Shaping a nanobody to a head decoration protein

The surface this nanobody covers on a head decoration protein from Lactobacillaceae is a patch of strands bearing aromatic and aliphatic side chains, bordered by loops rich in polar and basic residues. All structures and binding outcomes here are computed predictions, not measurements.

Target sequence: MIETFGGTTQVLGNVMNKVAFPVQLNDAGITADANGKKIIPAGTPVGGAVDALQDETAVLGKVDDETAQGILEHDVDVTSGQGNGTLIVWGFVNELRIKDVTISDAVKTALKGRVTFIKRNPM

Starting nanobody: QVKLEESGGGLVQAGGSLRLSCAASGRTFSIISMGWFRQTPGKERELVAAIHLSGGSTHYADSVKGRFTISRDNAKSTVYLQMNSLKPEDTAVYYCAALDLEEENIYWGPGTQVTVSS

Predicted complex (target, then binder):
């Protein structure tokens, strides 16, 4: 299965080999763009008080620290205050495919052993 | 190709302990991380514990912190999950998983049943 939707850069190393879950996302820290849209970019680390793997009702938000639970696979529109996304919790993420987000060392430390960040030229 | 094989599952009374093992065989030299997932019928697999093999960094689900310990024996290409203070809620099929950097692939074991009776 190949992820080709959304028109965004694919952040997965191997599209078919990941563990990912549907997740709800809030708009905390997300600024509306010139068109009034609030978009959390693909590749953004997200987290929250409730572990999304343990509670399907969890609502996560953008983080840049050790509380990250995973990486968003696709852009998520949260203009209405909340949106549906896909959270990568196990697998490979290609940093060269992430255009709008820098992955901090704190996030890499939080996800070590679960999500591996690689740098591969996109093909 | 990498093959993962779990062992150590079984039936145990609440409060008891089990030790799961996962042996990796085949082309294991580029495996960078291993972990344990568990699944109950009708639910998604959940990550229980993970370990980065070269640095030894670990991660635990909140529901198992303080009760479960993941460890490794790199010479044997094996990881272990020591499960203490078991609760009926820990009943699940436990799957071993491995991340292979060169293939960018996830290998899974066939799973081992853990049943905790009240």
């Amino acid at each position: 299965m190949i992820e080709t939707f959304g028109g965004t850069t694919q952040v997965l190393g191997n599209v078919m080999n990941k563990v990912a879950f549907p997740v709800q996302l809030n708009d905390a820290g997300i600024t509306a763009d010139a068109n009034g849209k609030k978009i959390i970019p693909a590749g953004t680390p997200v987290g929250g008080a409730v572990d999304a793997l343990q509670d399907e009702t969890a609502v996560l938000g953008k983080v840049d620290d050790e509380t990250a639970q995973g990486i968003l696979e696709h852009d998520v529109d949260v203009t209405s205050g909340q949106g549906n996304g896909t959270l990568i919790v196990w697998g490979f993420v290609n940093e060269l495919r992430i255009k709008d987000v820098t992955i901090s060392d704190a996030v890499k430390t939080a996800l070590k052993g679960r999500v591996t960040f690689i740098k591969r030229n996109p093909m | 190709q990498v093959k993962l094989e779990e062992s150590g599952g079984g039936l145990v009374q609440a409060g008891g302990s089990l030790r799961l093992s996962c042996a990796a065989s085949g082309r294991t030299f580029s495996i960078i991380s291993m972990g344990w997932f568990r699944q109950t019928p009708g639910k998604e697999r959940e990550l229980v514990a993970a370990i980065h093999l070269s640095g030894g960094s670990t991660h635990y689900a909140d529901s198992v912190k303080g009760r479960f310990t993941i460890s490794r024996d790199n010479a044997k290409s094996t990881v272990y999950l020591q499960m203490n203070s078991l609760k009926p809620e820990d009943t699940a099929v436990y799957y071993c998983a491995a991340l292979d950097l060169e293939e960018e692939n996830i290998y899974w074991g066939p799973g081992t049943q853990v049943t905790v009776s009240s």

Residues are numbered sequentially along each chain, not by an antibody scheme. The binder's framework and CDR3 cover target V19, W90 and F92, while CDR1 and CDR2 meet the stretch from target K112 to T116. Each step makes several swaps in the parent, the best design so far. Swapped residues are always the binder's, and their contact partners the target's.

Step 1 is G35I/L101I. G35 in CDR1 grazes W90, and L101 in CDR3 lightly touches F92, T116 and I118. The predicted effect on binding is strongly detrimental, and the parent stays. No reliable pose emerges. A branched side chain at 35 may crowd W90, though the swaps are not tested separately.

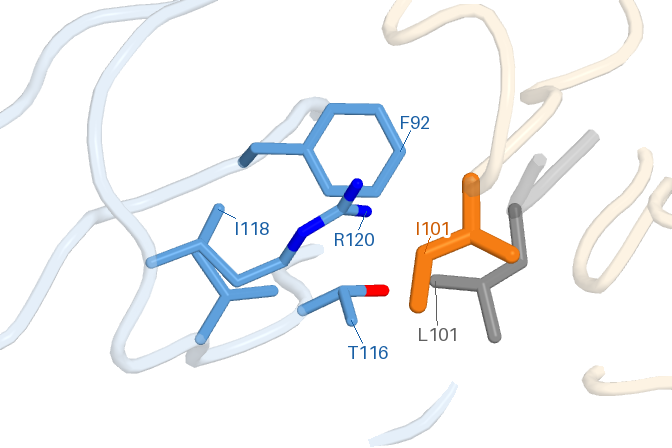
L101I beside target F92, T116 and I118, with the old side chain gray, the new one orange and target residues blue. In every panel, a dashed line is a polar contact in that particular model; the description keeps to bonds found in a majority of the models.

Step 2, L99V/E104D, shortens two CDR3 side chains. L99 rests on W90 and F92, while E104 lies against F92 and I118 and forms a salt bridge with R120. Introduced into this binder, the pair is a large predicted setback and is dropped. The binder cannot be placed with confidence, perhaps because the shorter side chains fail to reach their partners.

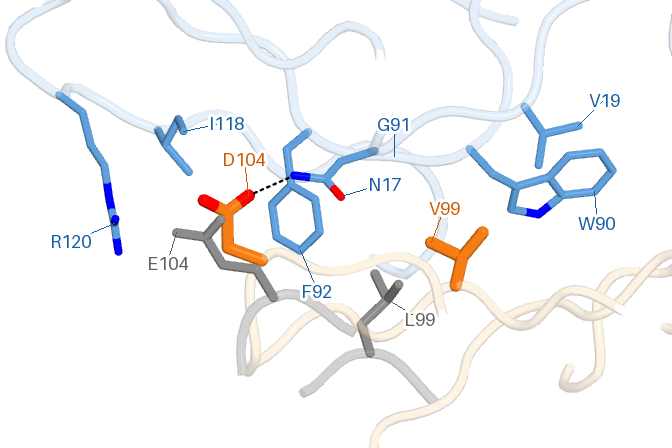
L99V/E104D with target W90, F92, I118 and R120.

Step 3 is G55D/I106S. G55 in CDR2 has no lasting contact, and I106 in CDR3 lies against N17, K18 and W90. Under these swaps, modelled binding is better, and the variant becomes the parent. D55 forms a salt bridge with K112, S106 hydrogen-bonds to W90, and the pose shifts, loosening binder A50 from W90. Charge pairing and a small hydroxyl beside the indole ring could both contribute.

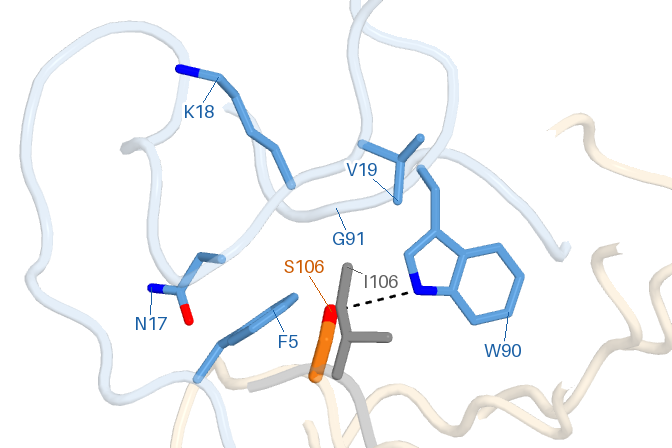
I106S among target N17, K18 and W90.

Step 4 is D55Q/H59D/L99Y/Y107S. In CDR2, D55 pairs with K112 and H59 hydrogen-bonds to R114. In CDR3, L99 covers W90, G91 and F92, and Y107 has no consistent partner. Against the parent, this variant is predicted to be far weaker and is discarded. Its placement is uncertain, but lost polar bonds and crowding at 99 are plausible causes.

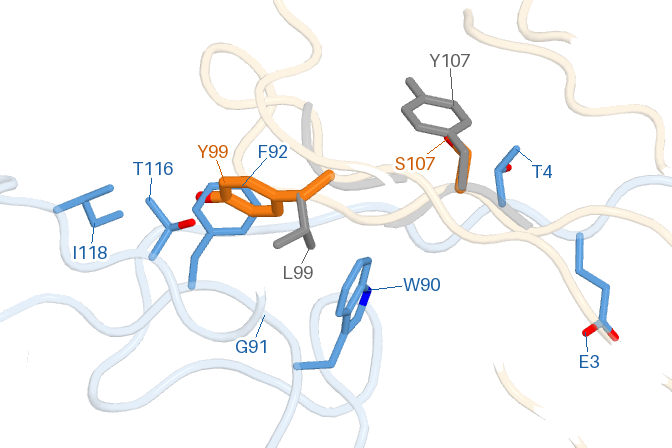
L99Y/Y107S laid onto the parent's pose, with target W90, G91 and F92.

Step 5 is S33L/S106P. S33 in CDR1 hydrogen-bonds to the backbone of G113, and S106 to W90. There is reason to expect much weaker binding, so the parent stands. No dependable complex results. Neither new side chain can form a hydrogen bond, and proline also restricts the backbone, either of which may matter.

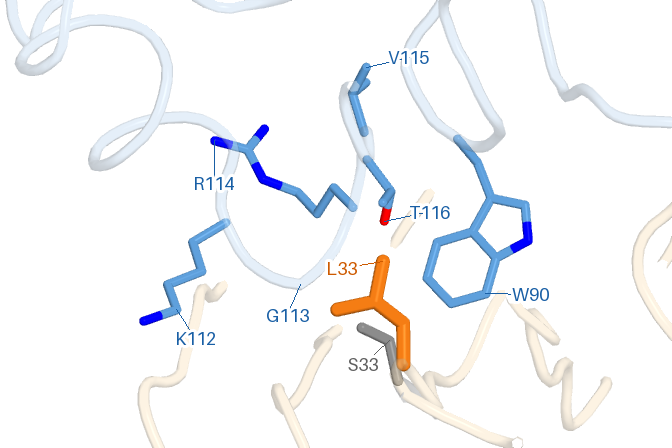
S33L laid onto the parent's pose near target G113 and R114.

Step 6, D55Y/Y107N, replaces the partner of K112 and a tyrosine with no regular contact. The computed affinity trails the parent's by a wide margin, and neither swap is kept. Y55 leans on K112 and N107 brushes N17. The pose shifts, and although binder S57 and L101 gain packing, E104 loses its hold on F92, I118 and R120, which may be the greater cost.

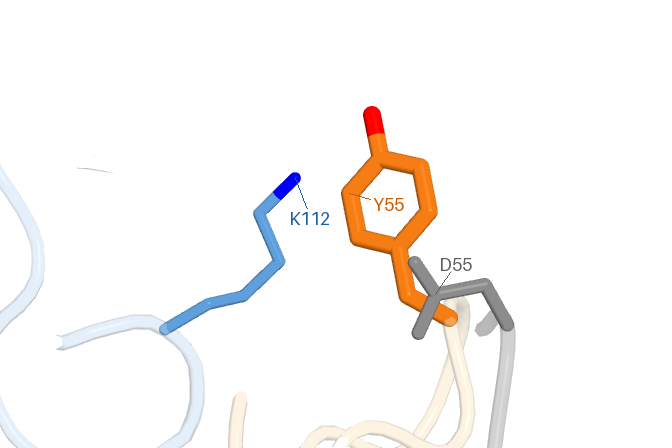
D55Y beside target K112.

Step 7 is A50L/Y107K. A50 in CDR2 just reaches W90, G113 and R114, while Y107 has no fixed partner. The effect on modelled binding is severely detrimental, and the parent is retained. With no trustworthy pose, one can only suggest that leucine overfills the space at 50 or that the tyrosine supports CDR3.

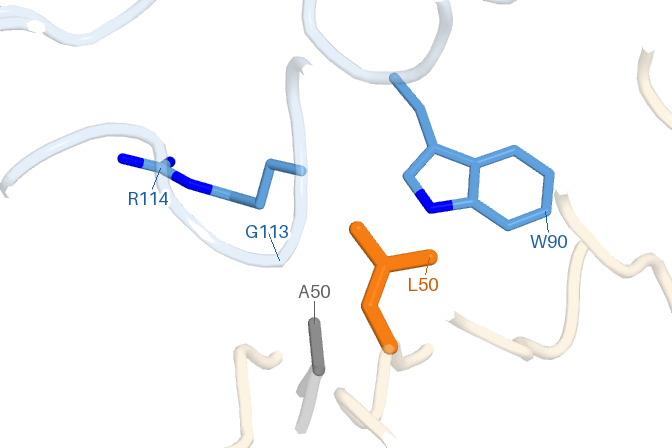
A50L with target W90, G113 and R114.

Step 8, S33Y/S57H, puts rings in place of the serine bonded to G113 and a CDR2 serine that skims K112. In this binder, the pair is expected to be a major setback and is set aside. The binding geometry is unresolved. Tyrosine may be too large to sit so near the target's backbone.

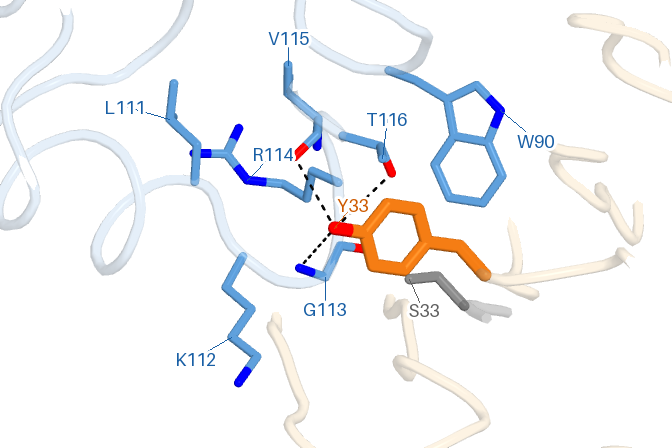
S33Y near target K112, G113 and R114.

Step 9 is S33M/G35Y/H59Y/E104Q. S33 bonds to G113, G35 borders W90, H59 bonds to R114, and E104 pairs with R120. Under these swaps, predicted binding is far worse, and the parent remains. No convincing pose is found. Glutamine cannot keep the salt bridge, but added bulk at the other sites could matter as much.

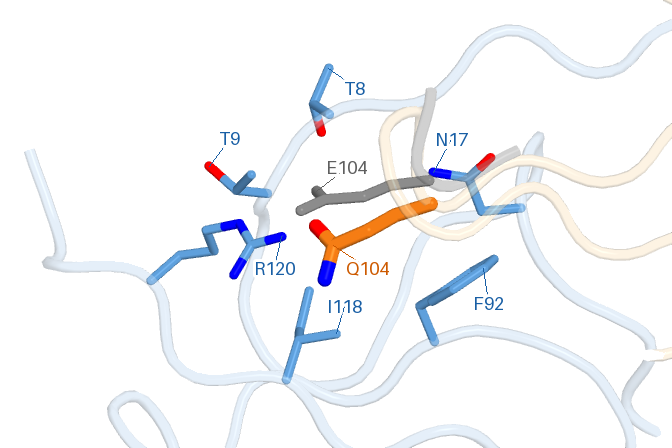
E104Q laid onto the parent's pose, with target F92, I118 and R120.

Step 10, S33L/G35S, alters the CDR1 residues that bond to G113 and graze W90. Compared with the parent, the variant is computed to be much weaker and is not kept. Its position on the target is unclear. This part of the binder seems to need small residues, although either swap alone could be responsible.

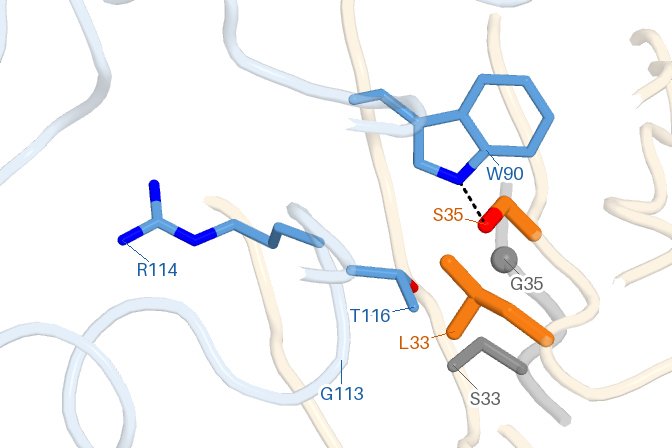
S33L/G35S with target W90, G113 and T116.

Step 11 is L101Q/S106I. L101 loosely meets F92, T116, I118 and R120, and S106 bonds to W90. These swaps can be expected to weaken binding, so the parent is unchanged. Q101 only brushes F92. I106 regains its contacts with N17, K18 and W90, and binder A50 returns to W90. The restored packing apparently does not offset the lost hydrogen bond, the polar residue at 101, or both.

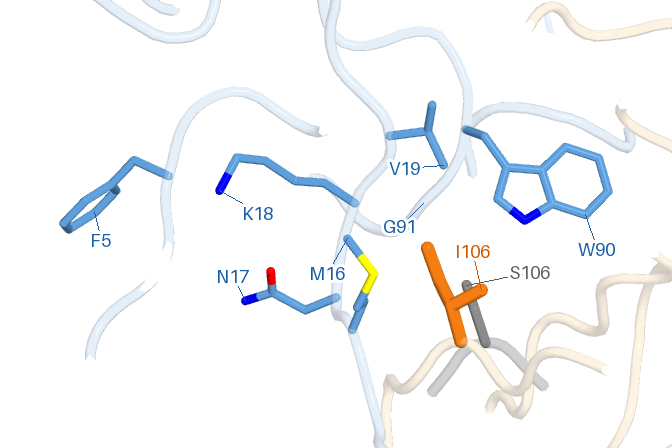
S106I among target N17, K18 and W90.

Step 12 is G35L/A98Y/L99Y/L101I. G35 and the CDR3 residue A98 skim W90, L99 covers W90 through F92, and L101 sits loosely by F92 and I118. The predicted affinity falls far short of the parent's, and the variant is dropped. There is no reliable structure to inspect, but several enlarged side chains probably compete for room around W90.

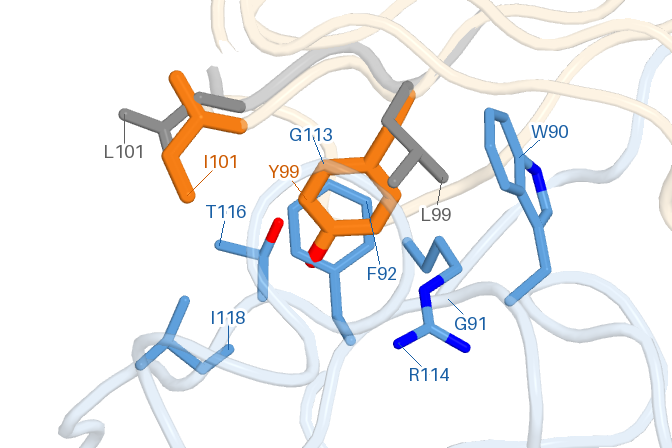
L99Y/L101I laid onto the parent's pose, with target W90, F92 and I118.

Step 13 is A97R/Y107Q. A97 in CDR3 rests on W90, and Y107 makes no stable contact. The expected effect on binding is strongly unfavorable, and the parent stays. R97 lies against V19 and W90, while Q107 finds no partner. The shifted pose adds contacts, including a backbone hydrogen bond from binder D100 to N17, but pulls E104 off F92, I118 and R120. Step 6 shares both this loss and the removal of Y107, suggesting that the tyrosine helps position CDR3.

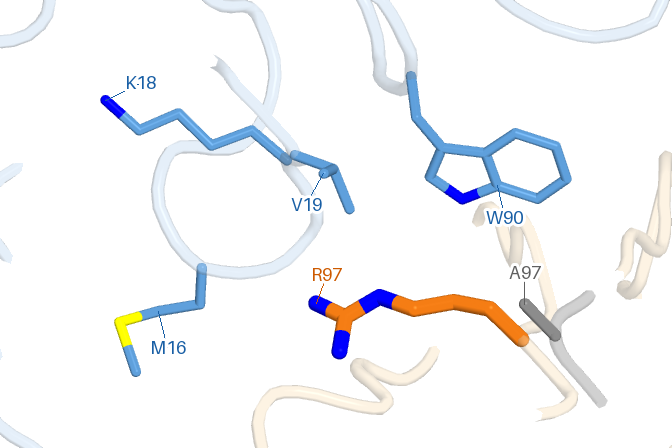
A97R beside target V19 and W90.

Step 14 is D55H/N105H. D55 pairs with K112, and N105 in CDR3 lightly touches M16, N17 and F92. Introduced here, the swaps are predicted to be roughly neutral and are not carried forward. H55 rests against K112, and H105 makes only glancing contacts. Binder L47 leaves W90, but S57 gains packing with K112, and W108 with N14 and V15. The salt bridge at 55 thus appears replaceable.

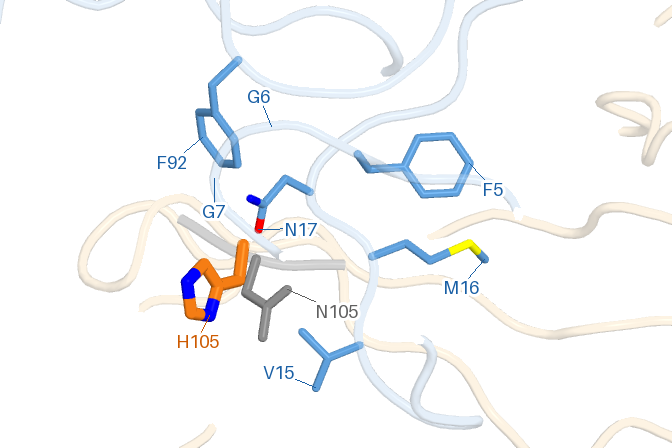
N105H near target V15, N17 and F92.

Step 15 is S33L/G35D/A98N/S106G. The serines bond to G113 and W90 respectively, and G35 and A98 lie at the edge of W90. Under these swaps, computed binding is much worse, and the parent holds. No clear pose appears. Losing the hydroxyls or burying a charge beside W90 could account for this.

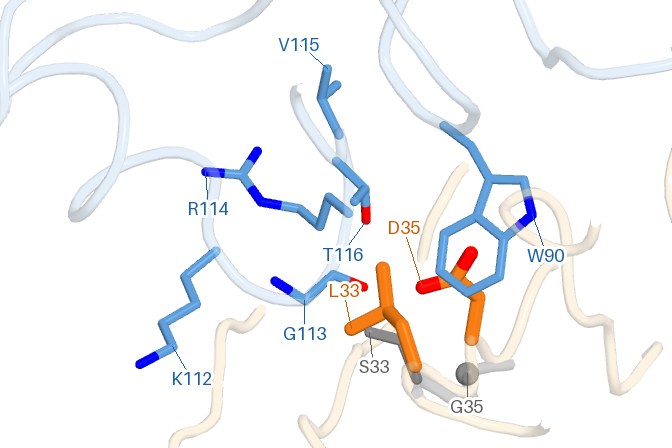
S33L/G35D laid onto the parent's pose, with target W90 and G113.

Step 16 is I32N/S57A/L101I/N105L. I32 in CDR1 lies against F92 and T116. The others touch only lightly, S57 at K112, L101 around F92 and I118, and N105 around N17. Against the parent, the variant is predicted to be stronger and takes its place. N32 hydrogen-bonds to T116, A57 meets K112, and L105 covers V15 and N17. I101 settles onto F92, T116 and I118, with a backbone hydrogen bond to R120. Binder S33 loses its bond to G113 but stays in contact. Firmer nonpolar packing likely helps, though no single swap can be credited. The presence of L101I here suggests that its companions caused the losses in steps 1 and 12.

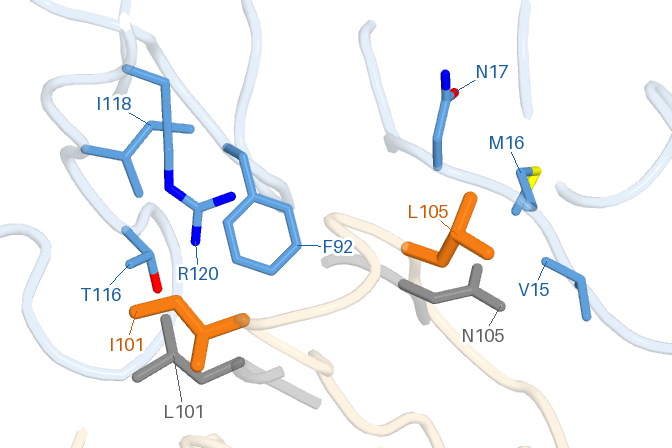
L101I/N105L with target V15, N17, F92, T116 and I118.

The best design overall combines steps 3 and 16, carrying I32N/G55D/S57A/L101I/N105L/I106S. It is predicted to bind far better than the starting nanobody, and its interface is modelled with confidence.

Final nanobody: QVKLEESGGGLVQAGGSLRLSCAASGRTFSINSMGWFRQTPGKERELVAAIHLSDGATHYADSVKGRFTISRDNAKSTVYLQMNSLKPEDTAVYYCAALDIEEELSYWGPGTQVTVSS

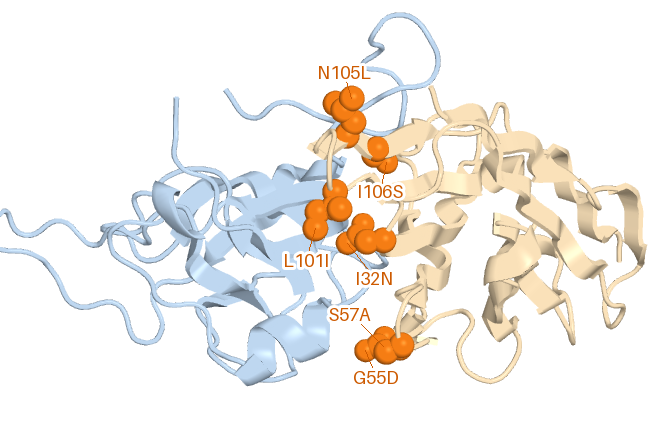
The final complex, with the target pale blue, the binder pale orange and side chains that differ from the start as orange spheres.

The predictions favor a binder that fits closely over target V19, W90 and F92 with nonpolar side chains, here F37, L47, A97, L99 and W108. Aliphatic residues at 101 and 105 extend that cover to target I118 and V15. Around this core, the favored design places polar groups against specific partners: glutamate at 104 for R120, serine at 106 for W90, histidine at 59 for R114 and asparagine at 32 for T116. Aspartate at 55 suits K112 but appears less essential.

The predictions disfavor variants that enlarge binder positions 33, 35, 50, 97 or 98, resize L99, alter E104 or remove Y107, which ends up against target V15. Since these swaps all come in combinations, each warning is an inference. Together they point to keeping residues small where the binder closely approaches target W90 and G113, and to tightening loose contacts at the edge of the patch.